Side-chain replacements in a nanobody modelled against a DUF4878 domain-containing protein from Actinomycetota

Target sequence: MRRKPTALALAVALAAAFAACGESDQEQAREVAQDYVEASNEGDFEAVCELYSQQFIEELGVGDCAAFVEENSSGAESELELVDVRAREDVATADIDIVSEGGGPIRVGLRMELNDADEWEIVSLQ

Starting nanobody (VHH) sequence: QVQLQESGGGLVQAGGSLRLSCAASGSIFRFIDHGWYRQAPGKQREFVAISVGQEKDYAGSVKGRFTISRDNAKNTVYLQMNSLEPEDTAVYYCNVVQFFKLYWGQGTQVTVSA

Predicted complex (target, then binder):
Amino acid sequence: MRRKPTALALAVALAAAFAACGESDQEQAREVAQDYVEASNEGDFEAVCELYSQQFIEELGVGDCAAFVEENSSGAESELELVDVRAREDVATADIDIVSEGGGPIRVGLRMELNDADEWEIVSLQ
Amino acid sequence: QVQLQESGGGLVQAGGSLRLSCAASGSIFRFIDHGWYRQAPGKQREFVAISVGQEKDYAGSVKGRFTISRDNAKNTVYLQMNSLEPEDTAVYYCNVVQFFKLYWGQGTQVTVSA
């Protein structure tokens, strides 16, 4: 006789509706940037490449994005830390620190754009 | 993976010049960023120069005396150091950033005598 799904489900649905207000683009862009940082730090280059826009992948000029990124990023002893994300209209920029024992941090930028499905994609590493 | 090797260091008299080279090998992607840092004995490694795209920036203490440059065909970056002072004595390290991964060279010693 423990059936309280209705009130909790309504509260969850209302919370989701509140999460979809004016801050949702900022939060969604931050999630993409955080996913990139985590995937990169874990060496999950298939996950990294899933966050790239199709145009950015085409600019790499390779048939296998994950293998290419792995070849061009392996051996480094540094980690990424997400610092800040700012979204404005259909563009977002994430500030990321590259942290290593040898020096730094070095601040880099991640540029993201909304696609036609209203999903944030990485369009350049700055 | 990227490997870096500095060269061109040595002993030089104050007021002299040196040109450091940093040869990059391994998997190099276009438009990587380059930098030079230095470390004097007992100090932390400090910024000297950076090249990001076509933009260049320098530490205030070396501005006007040092110039960073690049030869893409050789995957080599340079630090031209003019009007050297004893305070420029340090181990000089190059670095590159590629896909937000940071790689350091082994360092080359520069010693400037009074």

The site combined a hydrophobic pocket between the target's helices and strands (Tyr36, Leu80, Ile96, Val108, Leu110, Leu125), a helical face (Leu60, Phe68, Val69, Asn72), a strand surface (Ile98, Ile106) and a loop running from Ser74 to Ser78. The starting nanobody engaged it mainly through CDR3, with additional contacts from CDR1 and the framework. Residues are numbered sequentially along each chain, without an antibody numbering scheme. All structures and effects described here came from computation, and none was measured experimentally. Each variant was built on and compared with the baseline, the best design up to that point, which was initially the starting nanobody.

The first variant changed Leu102 to Gly in CDR3. The leucine had packed against target Ile98 and Ile106, while its backbone hydrogen-bonded to Ser78. The replacement was predicted to be strongly deleterious and was discarded. No reliable binding arrangement emerged. Glycine removes the hydrophobic side chain and makes the backbone more flexible, and either could have unsettled the loop.

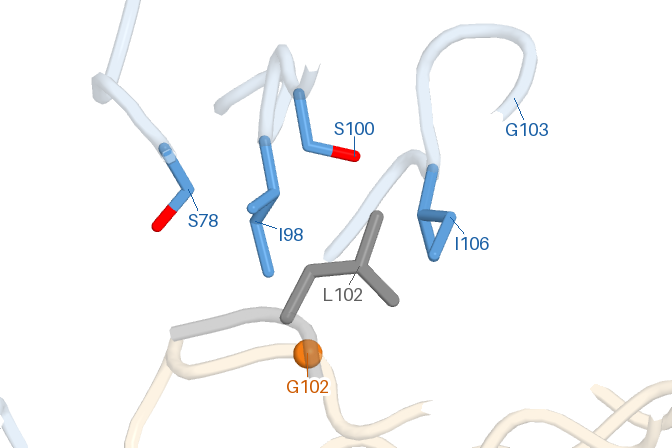
Leu102 to Gly near target Ser78, Ile98 and Ile106, with the old side chain in gray, the new one in orange and target residues in blue. In every panel, a dashed line is a polar contact in that particular model; the text goes by what most predictions agree on, which may be fewer bonds.

Val97 to Met altered a CDR3 residue that had rested on target Ile98. This variant was expected to be a weaker binder and was not kept. Its placement on the target was uncertain, so no new contacts could be assigned. A long, flexible side chain may have suited the position less well than compact, β-branched valine.

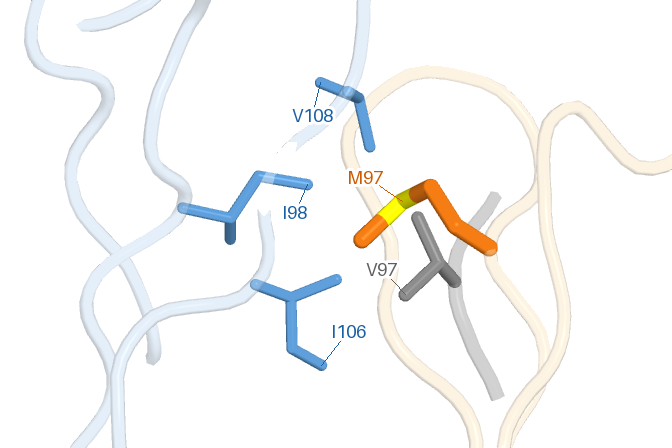
Val97 to Met, shown with target Ile98, Ile106 and Val108.

Ser27 to Leu in CDR1 was combined with Phe100 to Trp in CDR3. The serine had hydrogen-bonded to target Glu71 and touched Asn72, and the phenylalanine had occupied the hydrophobic pocket. The pair was predicted to weaken binding greatly and was dropped. The complex could not be modelled with confidence. Tryptophan may have been too large for the pocket, and leucine cannot reproduce serine's side-chain hydrogen bond, but the two effects were not separated.

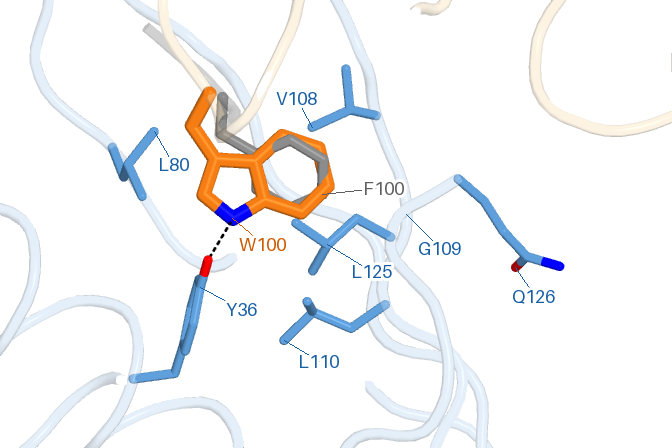
Phe100 to Trp among target Tyr36, Leu80, Val108, Leu110 and Leu125.

The next variant paired Phe29 to Tyr in CDR1 with Tyr103 to Trp in CDR3. Phe29 had lain against target Leu60 and Phe68, while Tyr103 had packed on Ser73, Gly75 and Ala76 and hydrogen-bonded to the backbone of Ser73 and Ser74. Together the replacements were predicted to be highly beneficial, and this variant became the baseline. Tyr29 kept the packing and added a hydrogen bond from its own backbone to Asn72. Trp103 covered the same target residues as before but bonded to the backbone of Ser74 and Gly75, and nanobody Gln98 stopped packing on Asn72. A broad indole ring with a hydrogen-bond donor plausibly suited this loop of small residues, although neither replacement could be credited individually.

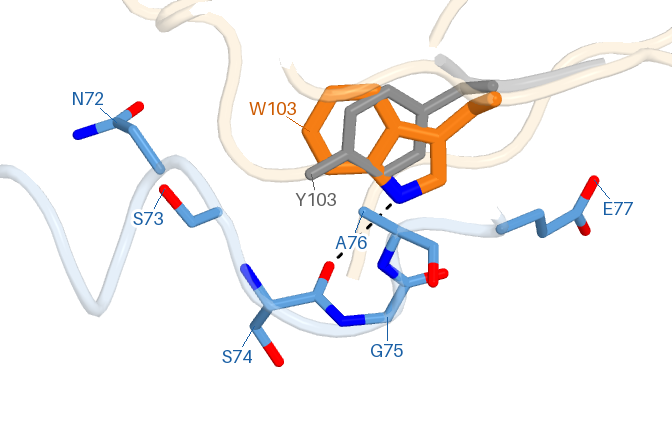
Tyr103 to Trp beside the target segment from Asn72 to Glu77.

Leu102 to Gly was then tested on the new baseline, where the leucine packed on target Ile98 and Ile106 and its backbone bonded to both Glu77 and Ser78. A much weaker binder was expected, and the leucine stayed. Again no dependable complex was obtained. Glycine can in principle form the same backbone bonds, so the leucine side chain probably helped hold this segment in place.

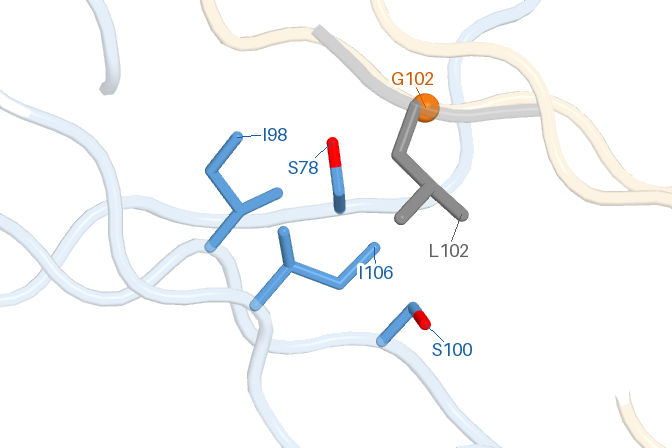
Leu102 to Gly, shown with target Ser78, Ile98, Ser100 and Ile106.

Lys101 to Arg involved a CDR3 residue that had hydrogen-bonded to both the side chain and backbone of target Ser40 and packed on Phe45, Ser73 and Ala76. The change was predicted to be neutral, leaving the baseline as it was. Arginine kept the bond to the Ser40 backbone and the packing on Ser73 and Ala76, but lost the other contacts, with small gains and losses elsewhere. Either long, positively charged side chain apparently could reach the backbone carbonyl.

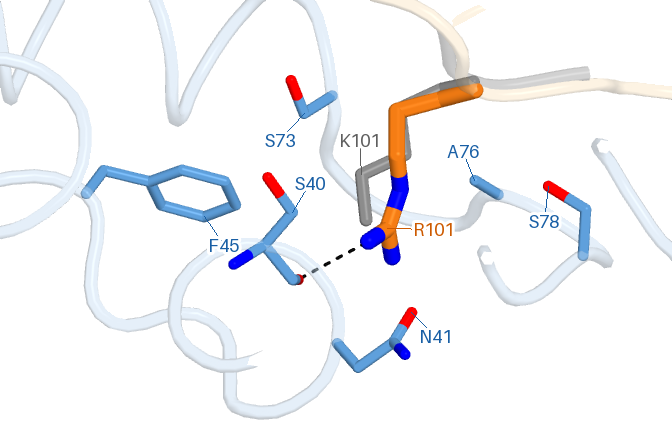
Lys101 to Arg near target Ser40, Phe45, Ser73 and Ala76.

Val97 to Tyr placed an aromatic ring where the valine had touched only target Ile98. It was predicted to weaken binding and was not adopted. The tyrosine reached Ile106 and Val108 as well as Ile98, and nanobody Phe100 also gained contact with Ile98, so the contacts did not explain the result. Taken with the methionine variant, it suggested that extra bulk here carried a cost.

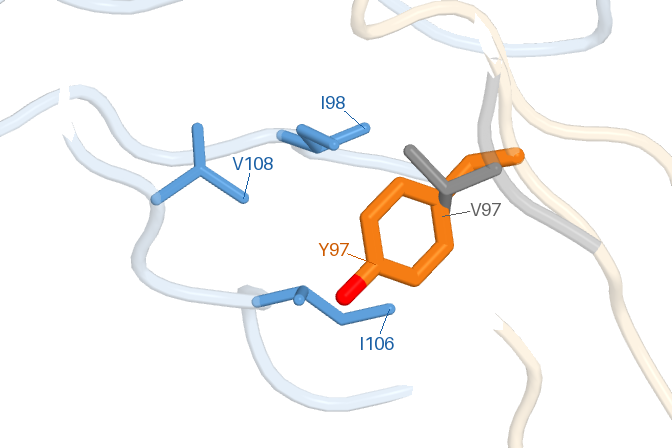
Val97 to Tyr, shown with target Ile98, Ile106 and Val108.

Phe100 to Leu was made together with Trp103 to Tyr. The phenylalanine had filled the pocket, and the tryptophan had lain along the target loop, bonded to the backbone of Ser74 and Gly75. The combination was predicted to be severely damaging and was rejected. Leu100 still touched Tyr36, Leu80, Val108 and Leu125 but no longer reached Ile96, Gly109 or Leu110. Tyr103 bonded to the backbone of Asn72, Ser73 and Ser74, while nanobody Leu102 lost its backbone bond to Glu77. An underfilled pocket was a likely contributor, though the smaller ring at 103 may also have mattered.

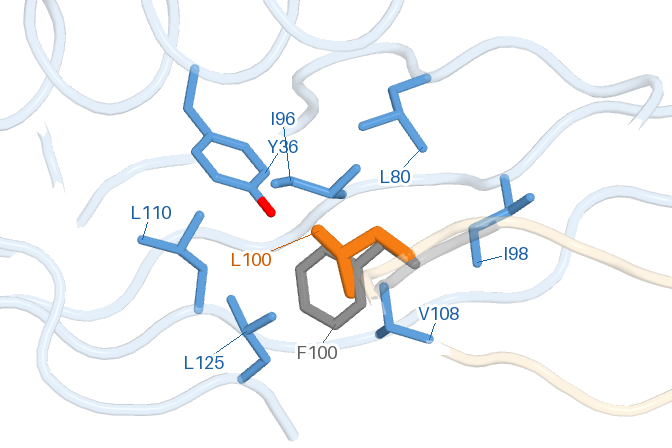
Phe100 to Leu among target Tyr36, Leu80, Ile96, Val108, Leu110 and Leu125.

Another variant joined Asn95 to Leu with Trp103 to Tyr, both in CDR3. Asn95 had only grazed target Ile106, whereas Trp103 had packed on Ser73, Gly75 and Ala76. Predicted binding weakened sharply, and neither replacement was retained. Leu95 remained marginal to the interface, and Tyr103 lost the loop packing, making only a hydrogen bond to the Asn72 backbone. Nanobody Ser27 and Tyr29 also lost packing on Glu71 and Phe68, respectively. This was consistent with a preference for tryptophan at 103, but an effect of Leu95 on the nanobody's own structure could not be excluded.

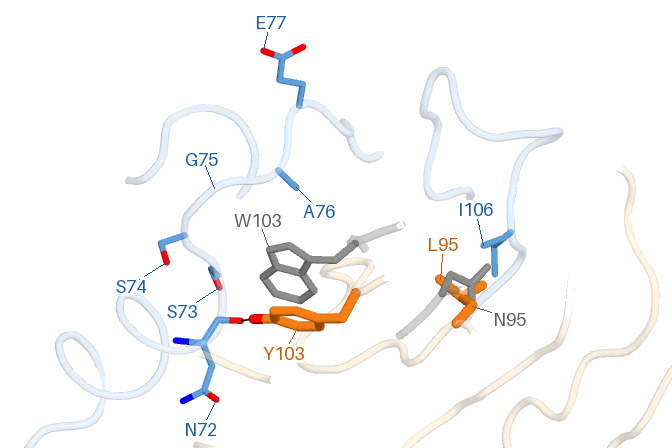
Trp103 to Tyr and Asn95 to Leu, shown with target Asn72 to Glu77 and Ile106.

Ile28 to Tyr in CDR1 accompanied Phe100 to Leu. The isoleucine had just brushed target Asn72, while the phenylalanine had contacted residues all around the pocket. The variant was expected to be a weaker binder and was set aside. Tyr28 made only glancing contact with Phe68 and Asn72, and Leu100 again fell short of Ile96, Gly109 and Leu110. Nanobody Leu102 and Trp103 lost their bonds to the backbone of Glu77 and Gly75, respectively. The recurring loss of pocket contacts pointed toward leucine being too small, although it was never tested alone.

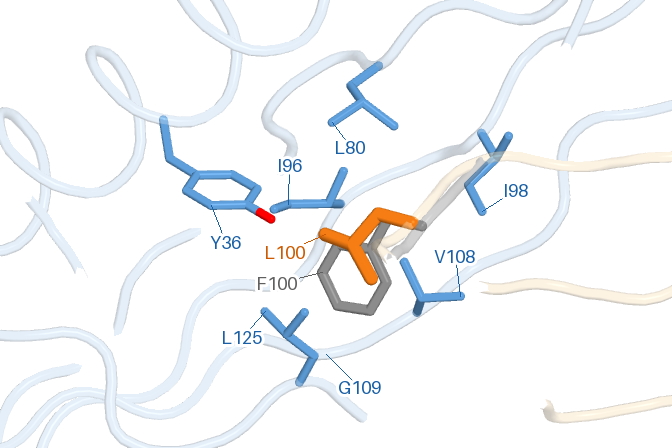
Phe100 to Leu near target Tyr36, Leu80, Ile96, Val108 and Gly109.

Gln54 to Gly changed a CDR2 residue that had no persistent contact with the target. The replacement was predicted to be advantageous and joined Tyr29 and Trp103 in the baseline. Gly54 made no lasting contact either. Elsewhere, nanobody Ile50 gained packing on target Ile106, Tyr37 moved from Ile106 to Gly103, and Trp104 gained packing on Glu77. The effect was presumably indirect, perhaps because glycine eased a turn in CDR2 and let neighbouring residues settle against the target.

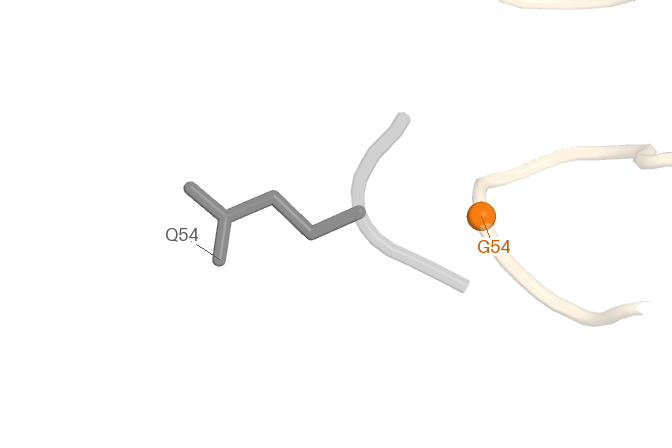
Gln54 to Gly, with no target residue close enough to be drawn.

Lys101 to Arg was revisited on this baseline, in which the lysine bonded to the side chain and backbone of target Ser40 and packed on Ser73 and Ala76. It was predicted to be tolerated, with no clear gain, so lysine was retained. As before, arginine preserved the packing on Ser73 and Ala76 and the bond to the Ser40 backbone, but not the bond to its side chain. That second bond therefore appeared dispensable.

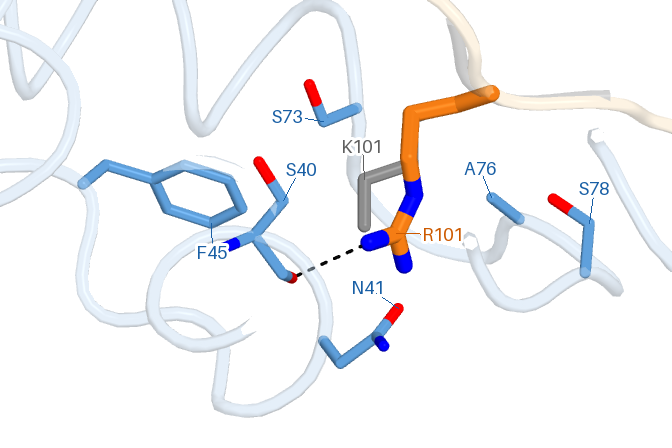
Lys101 to Arg, shown with target Ser40, Asn41, Ser73 and Ala76.

Val97 to Tyr and Lys101 to Arg were next combined, affecting the valine's contact with target Ile98 and the lysine's bonds to Ser40. The pair was predicted to be strongly deleterious and was not carried forward. Tyr97 packed on Ile98 and Ile106, and Arg101 behaved as it had alone. The single replacements made tyrosine the likelier cause, but the contacts did not account for the size of the effect.

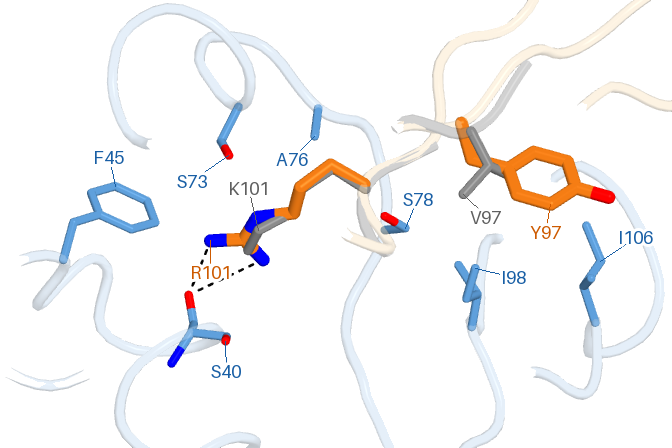
Lys101 to Arg and Val97 to Tyr, shown with target Ser40, Ser73, Ala76, Ile98 and Ile106.

Ile28 to Thr was paired with Phe99 to Ile. Ile28 had scarcely met target Asn72, whereas Phe99 in CDR3 had packed across Leu60, Phe68, Val69 and Asn72. A far weaker binder was expected, and the baseline stood. No trustworthy placement on the target was found. Loss of the aromatic ring from the helical face was a plausible cause, though the threonine may have contributed.

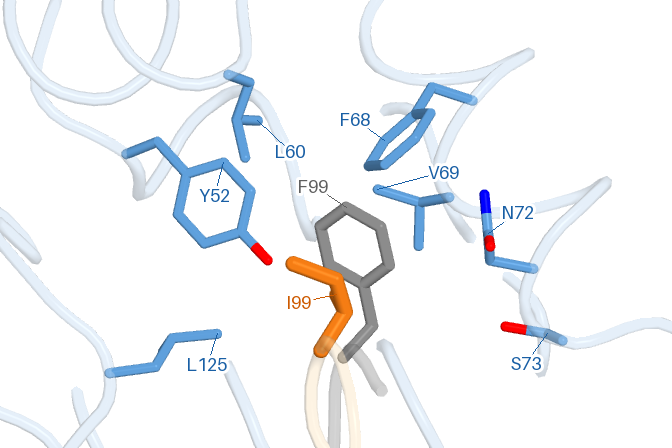
Phe99 to Ile near target Leu60, Phe68, Val69 and Asn72.

Val97 to Tyr was also combined with Phe99 to Ile, replacing the residues that had rested on target Ile98 and on the helical face. These replacements were predicted to be highly damaging and were discarded. Tyr97 again reached Ile98 and Ile106. Ile99 touched Val69, Asn72 and Leu125 but not Leu60 or Phe68, and nanobody Tyr29 lost its backbone bond to Asn72. Isoleucine seemed too short to span the face, although the tyrosine was already unfavorable in earlier predictions.

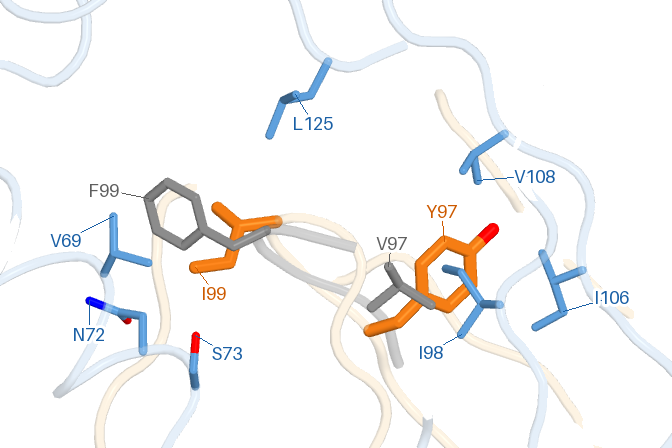
Phe99 to Ile and Val97 to Tyr, shown with target Val69, Asn72, Ile98, Ile106 and Leu125.

Lys101 to Arg and Leu102 to Gly changed adjacent CDR3 residues. The lysine had bonded to target Ser40, and the leucine had packed on Ile98, with its backbone bonded to Glu77 and Ser78. The variant was predicted to weaken binding greatly and was rejected. Its binding arrangement could not be resolved with confidence. Because glycine alone had behaved this way and arginine alone had been neutral, loss of the leucine was probably responsible.

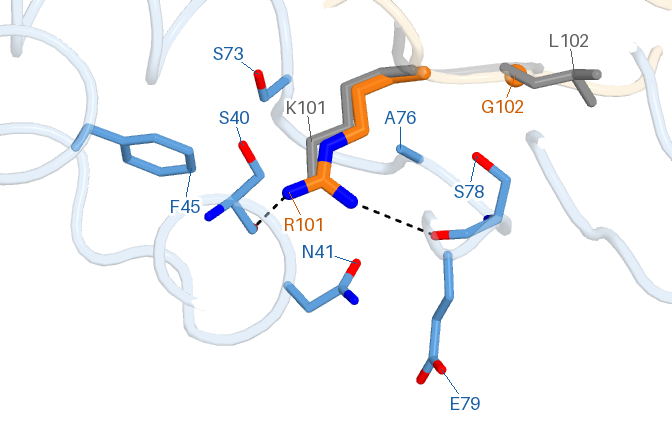
Lys101 to Arg and Leu102 to Gly near target Ser40, Ser73, Ala76 and Ser78.

Val97 to Tyr was tested with Gln98 to Asn. The valine had contacted target Ile98, and the glutamine had hydrogen-bonded to the Asn72 backbone. The predicted effect was severely deleterious, and neither replacement was adopted. Tyr97 packed on Ile98 and Ile106, while Asn98 lost the bond and only skimmed Asn72. Nanobody Gln1 and Ser27 also lost contacts with Gly75 and Asn72, respectively. The shorter amide probably could not reach the target backbone, but its share of the effect was not isolated.

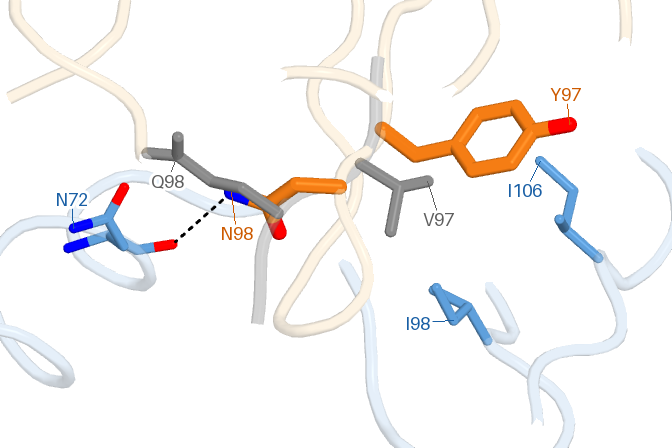
Val97 to Tyr and Gln98 to Asn, shown with target Asn72, Ile98 and Ile106.

The best design overall carried Phe29 to Tyr, Gln54 to Gly and Tyr103 to Trp. It was expected to be a much stronger binder than the starting nanobody, and its interface was modelled with confidence.

Final nanobody sequence: QVQLQESGGGLVQAGGSLRLSCAASGSIYRFIDHGWYRQAPGKQREFVAISVGGEKDYAGSVKGRFTISRDNAKNTVYLQMNSLEPEDTAVYYCNVVQFFKLWWGQGTQVTVSA

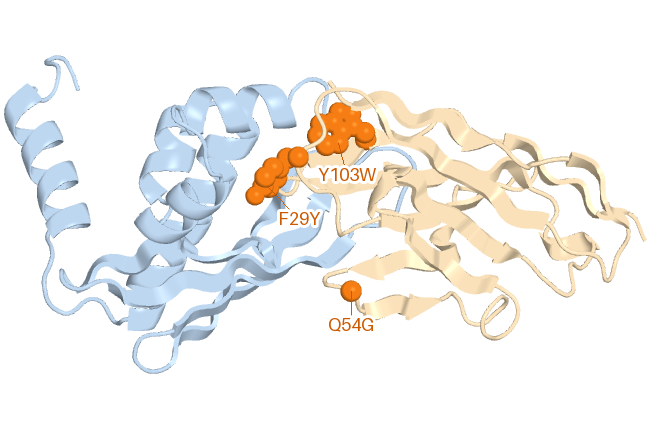
The whole final complex, with the target in pale blue, the nanobody in pale orange and side chains that differ from the start as orange spheres.

Against this target, the predictions favored an interface carried by CDR3. Phenylalanine suited both position 100, in the hydrophobic pocket, and position 99, across target Leu60, Phe68 and Val69. Leucine at 102 packed on target Ile98 while its backbone bonded to Glu77 and Ser78. Position 101 accepted lysine or arginine directed at the Ser40 backbone, and compact valine was preferred at 97. The best design also used glutamine at 98 to reach the Asn72 backbone, tryptophan at 103 along the target loop and tyrosine at 29 on the helical face, although these were assessed only in combinations. Glycine at 54 was favored without any steady contact of its own.

The predictions argued most directly against glycine at 102 and against methionine or tyrosine at 97, even where tyrosine added contacts. Paired replacements further cautioned against leucine or tryptophan at 100, isoleucine at 99, asparagine at 98 and a return to tyrosine at 103. Overall, they favored side chains matched in size and reach to each part of the site, with hydrogen bonds to the target's exposed backbone.